The antibody covered a surface of an Actinomycetota thiamine-binding protein domain-containing protein made up of several strands, their adjoining loops and one side of a helix. Acidic side chains lay there alongside exposed phenylalanines and prolines.

Target sequence: MVGTMVLSAPQPKVRELCVLLRFLLKHKAGTMLHVEFTIEPFIEGSPGAHVTVAVAAVERFGLKVEFGPFGSSFSVTKEQLPEVIAELMRAAYGNGATYVSVDVGIE

Starting antibody Fv: VH: QVQLVQSGAEVKKPGASVKVSCKASGYTFLTSHIHWVRQAPGQGLEWMGRIKINNGDTKYAPRLQDRVTMTRDTSTSTVYMELSSLRSEDTAVYYCARWRKTGIDYWGQGTTVTVSS VL: DVVMTQSPLSLPVTLGQPASISCKSSQSLQNFFGDNNLNWFQQRPGQSPRRLIYWASTRASGVPDRFSGSGSGTDFTLKISRVEAEDVGVYYCMQDLQAPLTFGQGTRLEIK

The predicted pose of the binder on its target:
């Protein structure tokens, strides 16, 4: 057995539902914003709770977080943006983050 | 339509520097990244680094990080890549490429840099 | 660095026949949510690369449906169901899970 402390990731069916929900929210609320964010410290393949809980907090809004080598990203409406960022920050710093960056622009 | 138009071919001697430009148009420049990838004659592709346009933050390939500098000018929608202390093995076609959402999705036409003694 | 290994490096194909290119990575390209950070690019003679596939199997806009990608983890495949003359060129896989971004050596597809 591989000894890994791994927080649960969403199952494939949950991801499909999240994609559909994001599509519906986009068409209902209008202008989409692209958000890029990083949470330190980060080790690919071994993310700590400050990362996994923060990503889960964003995804509870029905948003899909996309992971890449230069940070994470998602699309969100301007109406939802303030609440999503607030929950991202609460989750990250509440679980041991030492640095968070967020960049936002119109898609 | 998206365009990435690069500066013209360059011939340099070993030890010199080269600065290649990449002018973007047809999309939202500020919310993208520009990557640089080079291709030596008859060889494959080598990632050199990227620059985030909104804040100028850079990440360079470790093999090149002491010789490469990437900058941008948001007023002209232009990115620059400068490679110093040139060697013959730096002879290559240098591409700028746009990173957006899902990754690298559009490439410039390439700039040939020839380093010869 | 993640090492990307393509095979074959040279692929002569008869027009209208299928083609298949393998790409293997030195470590899993699967991210936290199970997506695979693997891309395929086509470079026609004298041209810049063009994206064909991202996330291992998602076709980029404007790419003909005869191109398909599959695989996960460390083993990936690009397939062309019926090769056309315009498909001549070099095909590269690339991982974008972690920096530095790394490419396979390329597979040269030629019509015989």
């Amino acid at each position: 057995m591989v000894g890994t402390m791994v927080l649960s990731a969403p199952q494939p069916k949950v991801r499909e539902l999240c994609v559909l929900l994001r599509f519906l929210l986009k068409h209902k609320a209008g202008t989409m914003l692209h958000v890029e964010f990083t949470i330190e410290p980060f080790i690919e393949g071994s993310p700590g709770a400050h990362v996994t809980v923060a990503v889960a907090a964003v995804e509870r809004f029905g948003l899909k977080v996309e992971f890449g080598p230069f940070g994470s990203s998602f699309s969100v409406t301007k109406e939802q943006l303030p609440e999503v960022i607030a929950e991202l920050m609460r989750a990250a710093y509440g679980n041991g983050a030492t640095y968070v960056s967020v960049d936002v622009g119109i898609e | 339509q998206v365009q990435l138009v690069q500066s013209g071919a360059e011939v340099k001697k070993p030890g010199a520097s080269v600065k290649v430009s990449c002018k973007a148009s047809g999309y939202t420049f500020l919310t993208s990244h520009i990557h640089w990838v080079r291709q030596a004659p008859g060889q494959g592709l080598e990632w050199m680094g990227r620059i985030k346009i909104n804040n100028g933050d850079t990440k360079y390939a470790p093999r090149l990080q002491d010789r490469v500098t990437m900058t941008r000018d948001t007023s002209t929608s232009t990115v620059y890549m400068e490679l110093s202390s040139l060697r013959s093995e730096d002879t290559a076609v240098y591409y700028c490429a746009r990173w957006r959402k899902t990754g690298i999705d559009y490439w410039g036409q390439g700039t040939t840099v020839t380093v010869s003694s | 660095d993640v090492v990307m290994t393509q095979s074959p490096l040279s692929l002569p194909v008869t027009l209208g026949q299928p083609a298949s290119i393998s790409c293997k990575s030195s470590q899993s390209l699967q991210n936290f949510f199970g997506d695979n950070n693997l891309n395929w690019f086509q470079q026609r003679p004298g041209q810049s690369p063009r994206r064909l596939i991202y996330w291992a199997s998602t076709r980029a806009s404007g790419v003909p449906d005869r191109f398909s990608g599959s695989g996960s983890g460390t083993d990936f495949t690009l397939k062309i169901s019926r090769v056309e003359a315009e498909d001549v060129g070099v095909y590269y896989c690339m991982q974008d899970l972690q920096a530095p971004l790394t490419f396979g050596q390329g597979t040269r597809l030629e019509i015989k």

All structures and all gains or losses in binding were computed, and none was checked by experiment. HC and LC mark the antibody's heavy and light chains, and residues without either label belong to the target. Numbering is sequential along each chain. Each trial was built on, and compared with, the baseline, meaning the best design up to that point.

## Trial 1: LC 35 and 37

LC Asp35Tyr/Asn37Leu scored below the starting design and was dropped. In CDR-L1, LC Asp35 had formed a salt bridge with Lys64, while LC Asn37 had only grazed Phe67. The variant could not be placed reliably on the target, so its contacts offered no explanation.

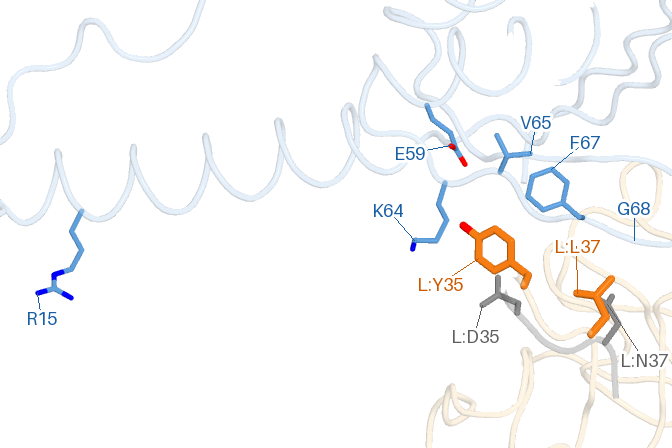
LC Asp35Tyr/Asn37Leu near Lys64 and Phe67, with old side chains in gray, new ones in orange and target residues in blue. Only one of the repeated predictions is pictured each time, with dashes for its possible hydrogen bonds; some don't hold up in repeat predictions, and the text doesn't count them.

## Trial 2: LC 35 and 96

LC Asp35Tyr/Asp96Asn scored about level with the baseline and was not kept. LC Tyr35 exchanged the Lys64 salt bridge for a hydrogen bond and lay against Phe67, which may have offset the lost charge pairing. LC Asn96 in CDR-L3 stayed peripheral, like the aspartate before it.

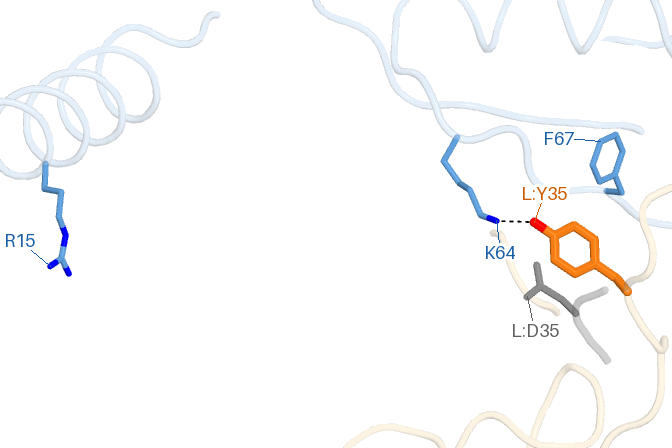
LC Asp35Tyr with Arg15, Lys64 and Phe67.

## Trial 3: HC 31 and LC 31

HC Thr31His/LC Asn31Arg was expected to reduce affinity and was set aside. The original residues, each in its chain's first CDR, had rested on Gly105 and Phe67, respectively. Both replacements were bulkier, but without a dependable model of the complex the cause remained open.

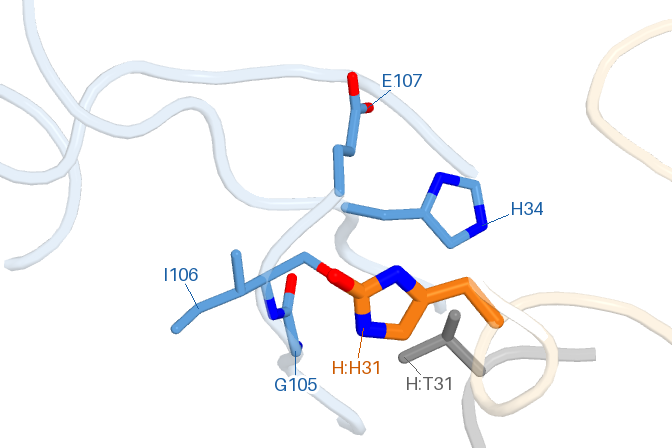
HC Thr31His beside His34, Gly105 and Glu107.

## Trial 4: LC 31

LC Asn31Gln was expected to enhance affinity and became the baseline. The glutamine preserved the packing against Phe67 and added a hydrogen bond to its backbone, plausibly because one more methylene brought the amide within reach. Elsewhere, HC Thr28 engaged Glu107, while HC Asn54 lost its hydrogen bond to Asp103.

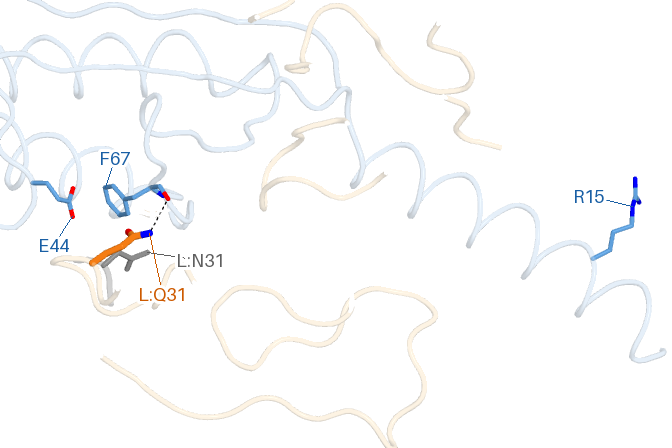
LC Asn31Gln with Arg15, Glu44 and Phe67.

## Trial 5: HC 102 and LC 32

Predicted affinity hardly moved with HC Thr102Leu/LC Phe32Tyr, so the baseline stood. HC Leu102 in CDR-H3 made fuller contact with Glu66 than threonine had. LC Tyr32 covered Pro47 and Thr52 just as phenylalanine did, with no new hydrogen bond to the target.

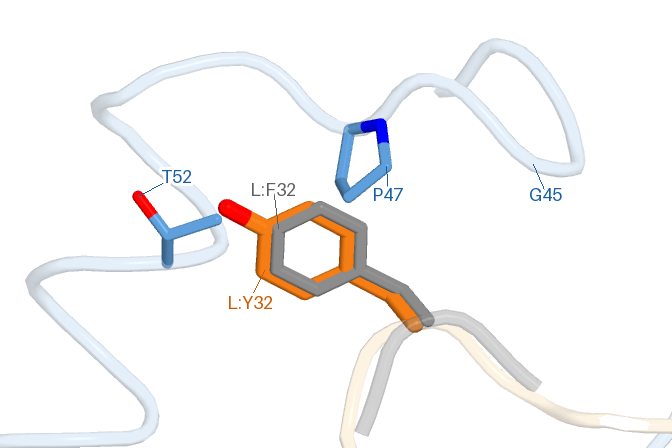
LC Phe32Tyr beside Pro47 and Thr52.

## Trial 6: LC 32 and 33

LC Phe32Ile/Phe33Asn scored above the baseline and was carried forward. The two rings had together covered Pro47, Thr52, Val55 and Phe67. Both smaller residues now leaned on Phe67, and LC Asn33 hydrogen-bonded to Glu66 and the Val65 backbone. Polar pairing with this strand may have outweighed the broader hydrophobic coverage, although neither replacement was tested alone.

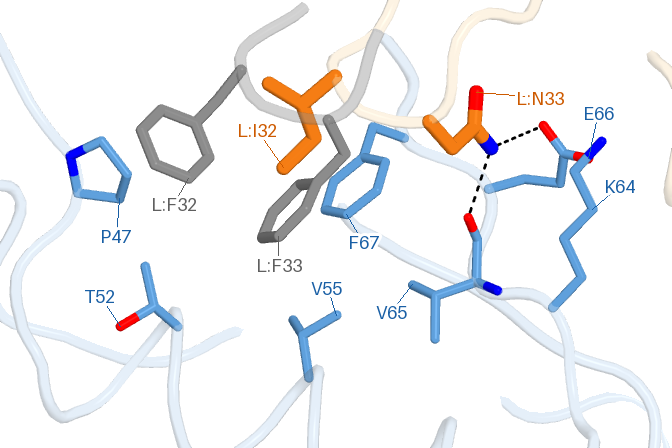
LC Phe32Ile/Phe33Asn among Pro47, Thr52, Val65, Glu66 and Phe67.

## Trial 7: LC 32 and 33

LC Ile32Gly/Asn33Phe scored far below the baseline and was discarded. Neither position held a stable contact any longer, and neighboring LC Gln31 lost its hydrogen bonds to Glu66 and the Phe67 backbone. Since LC Phe33 had reached the target in earlier designs, the flexible glycine may have helped unsettle the loop.

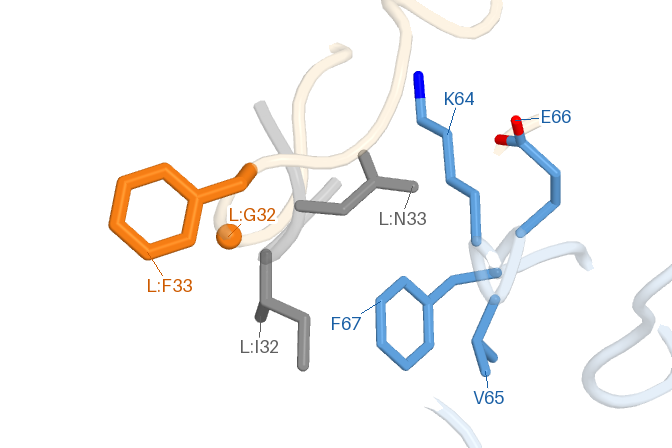
LC Ile32Gly/Asn33Phe with the strand from Lys64 to Phe67.

## Trial 8: HC 54

HC Asn54Val left expected affinity essentially unchanged and was not adopted. In this baseline the CDR-H2 asparagine only brushed Asp103, as did valine, so there was apparently little to lose.

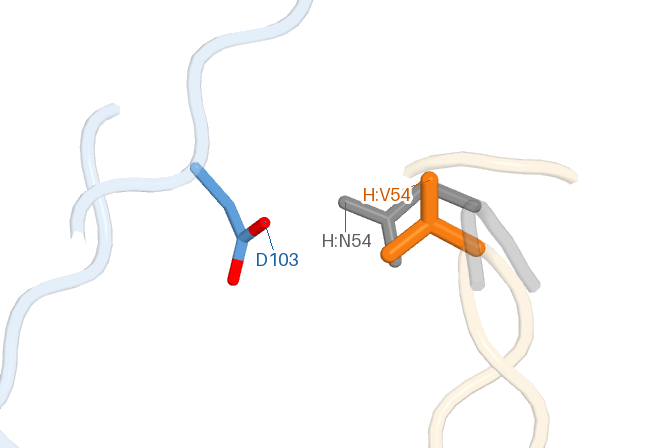
HC Asn54Val near Asp103.

## Trial 9: HC 31 and 100

With HC Thr31Ile/Arg100Phe, the design scored above the baseline and replaced it. HC Ile31 gave up threonine's contacts with Ile106, including a backbone hydrogen bond, and settled against His34, Gly105 and Glu107. In CDR-H3, HC Phe100 also met His34 and Glu107, whereas arginine had scarcely reached the latter. Shared nonpolar packing around His34 probably helped, though HC Asn54 also regained its bond to Asp103 and LC Gln31 lost its hydrogen bonds.

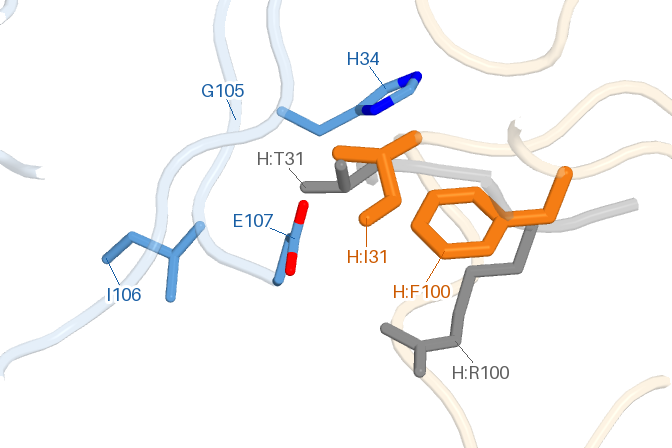
HC Thr31Ile/Arg100Phe with His34, Gly105, Ile106 and Glu107.

## Trial 10: HC 33 and LC 98

HC His33Lys/LC Gln98Arg was expected to reduce affinity sharply and was rejected. HC His33 in CDR-H1 had both packed against Glu36 and hydrogen-bonded to it, whereas lysine offered only a salt bridge. LC Arg98 in CDR-L3 increased contact with Glu44 without forming a charge pair. Losing the histidine's fit may have been costly, but the two effects were not separated.

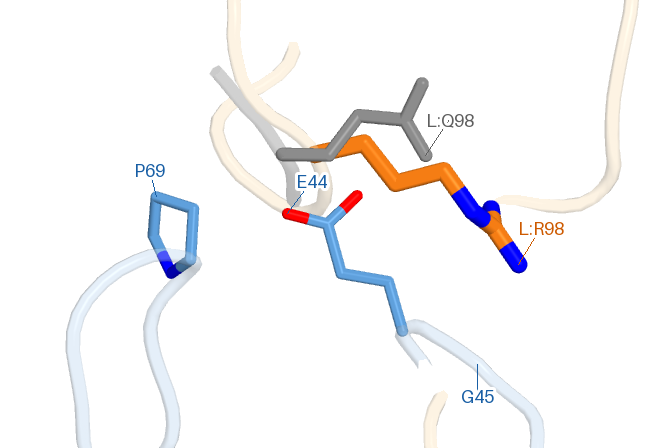
LC Gln98Arg near Glu44, Gly45 and Pro69.

## Trial 11: HC 54 and LC 97

HC Asn54Ser/LC Leu97Phe was expected to enhance affinity, and both replacements entered the baseline. The serine's small hydroxyl side chain maintained the hydrogen bond to Asp103. LC Phe97 skimmed Gly45 and Pro69, where leucine had skimmed Gly68 and Pro69. These local contacts did little to explain the gain, although LC Asn33 recovered a bond to the Val65 backbone that had lapsed.

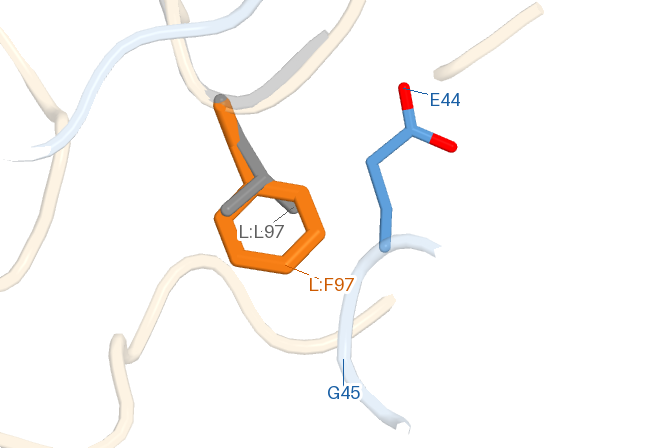
LC Leu97Phe near Glu44 and Gly45.

## Trial 12: HC 99 and LC 32

HC Trp99Tyr/LC Ile32Phe roughly tied with the baseline, which was retained. The smaller ring of HC Tyr99 loosened the contact with Pro69, while LC Phe32 extended beyond Pro47 and Phe67 to Thr52 and Val55. A loss and a gain may have cancelled.

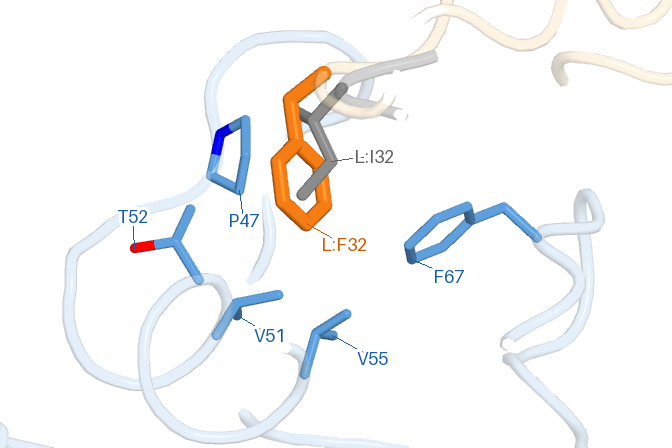
LC Ile32Phe among Pro47, Thr52, Val55 and Phe67.

## Trial 13: HC 54 and LC 31

The pair HC Ser54Arg/LC Gln31Pro scored below the baseline and went no further. HC Arg54 turned the Asp103 hydrogen bond into a salt bridge. LC Pro31 still touched Phe67, but LC Ile32 and LC Asn33 came away from it, and the Val65 backbone bond disappeared. Proline's constrained backbone may have distorted CDR-L1.

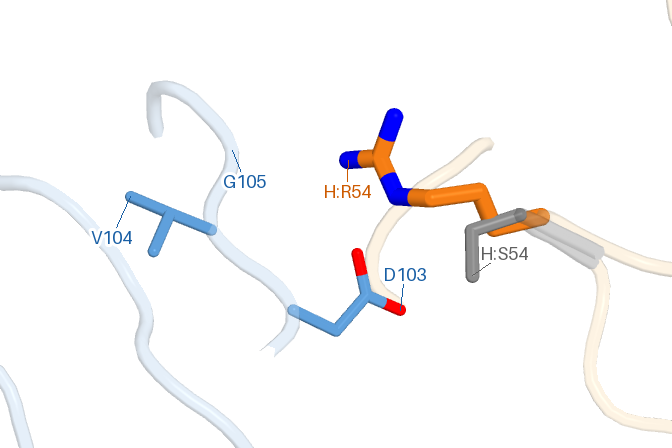
HC Ser54Arg beside Asp103, Val104 and Gly105.

## Trial 14: HC 50 and LC 97

No clear change in affinity was predicted for HC Arg50Gly/LC Phe97Met, and it was not kept. Removing the CDR-H2 arginine rearranged the packing around Phe70: HC His35, HC Trp47 and LC Ala99 let go, while HC His33 and HC Lys52 made contact, perhaps compensating. LC Met97 remained at the margin near Gly45.

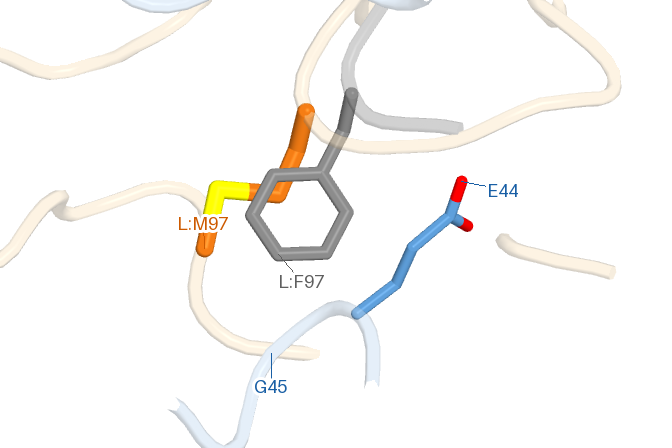
LC Phe97Met with Glu44 and Gly45.

## Trial 15: LC 96 and 97

LC Asp96Ser/Phe97Tyr scored on a par with the baseline, leaving it in place. LC Ser96 was as loosely engaged with Gly68 and Pro69 as aspartate had been. LC Tyr97 gained a hydrogen bond to the Gly45 backbone, possibly worth little at a rim where water competes.

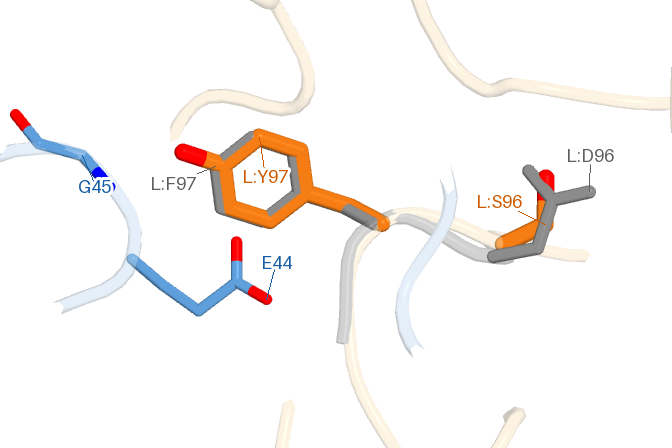
LC Asp96Ser/Phe97Tyr near Glu44 and Gly45.

## The resulting design

The best design was that of trial 11, which scored far above the start and had a confidently modelled interface. It carried HC Thr31Ile/Asn54Ser/Arg100Phe and LC Asn31Gln/Phe32Ile/Phe33Asn/Leu97Phe.

Final sequence: VH: QVQLVQSGAEVKKPGASVKVSCKASGYTFLISHIHWVRQAPGQGLEWMGRIKISNGDTKYAPRLQDRVTMTRDTSTSTVYMELSSLRSEDTAVYYCARWFKTGIDYWGQGTTVTVSS VL: DVVMTQSPLSLPVTLGQPASISCKSSQSLQQINGDNNLNWFQQRPGQSPRRLIYWASTRASGVPDRFSGSGSGTDFTLKISRVEAEDVGVYYCMQDFQAPLTFGQGTRLEIK

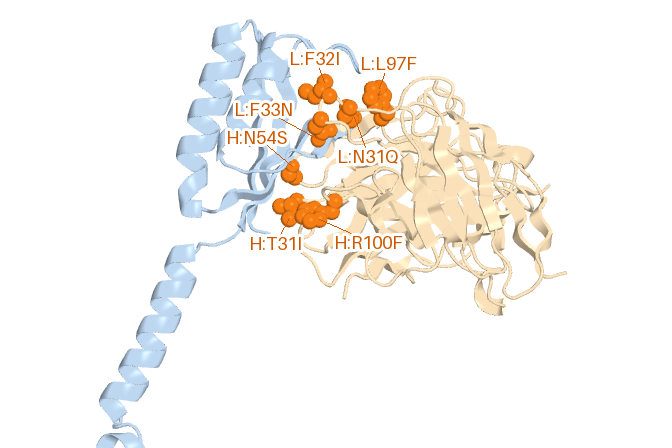
The whole final complex, with the target in pale blue, the antibody in pale orange and side chains that differ from the start as orange spheres.

## What the predictions favored

The predictions favored a CDR-L1 fitted closely to the strand from Lys64 to Phe67, with glutamine at LC 31, a hydrophobic residue at LC 32 and asparagine at LC 33 to bond with the backbone. Around His34 and Glu107, they favored nonpolar bulk at HC 31 and HC 100 together.

The acidic strand residues were met by polar or basic partners: HC His33 and HC Lys52 at Glu36, HC Lys52 and HC Ser54 at Asp103, and HC Lys101 at Glu66. Phe70 sat among HC His35, HC Trp47, HC Arg50, HC Lys59 and LC Ala99, a pocket that tolerated some rearrangement. LC 96 and LC 97 also accepted varied side chains.

The changes to avoid, though each was seen only in a pair, were glycine or proline in the contacting stretch of CDR-L1 and loss of the histidine at HC 33. Extra positive charge was no shortcut on this acidic surface, since every variant that introduced lysine or arginine scored below its baseline.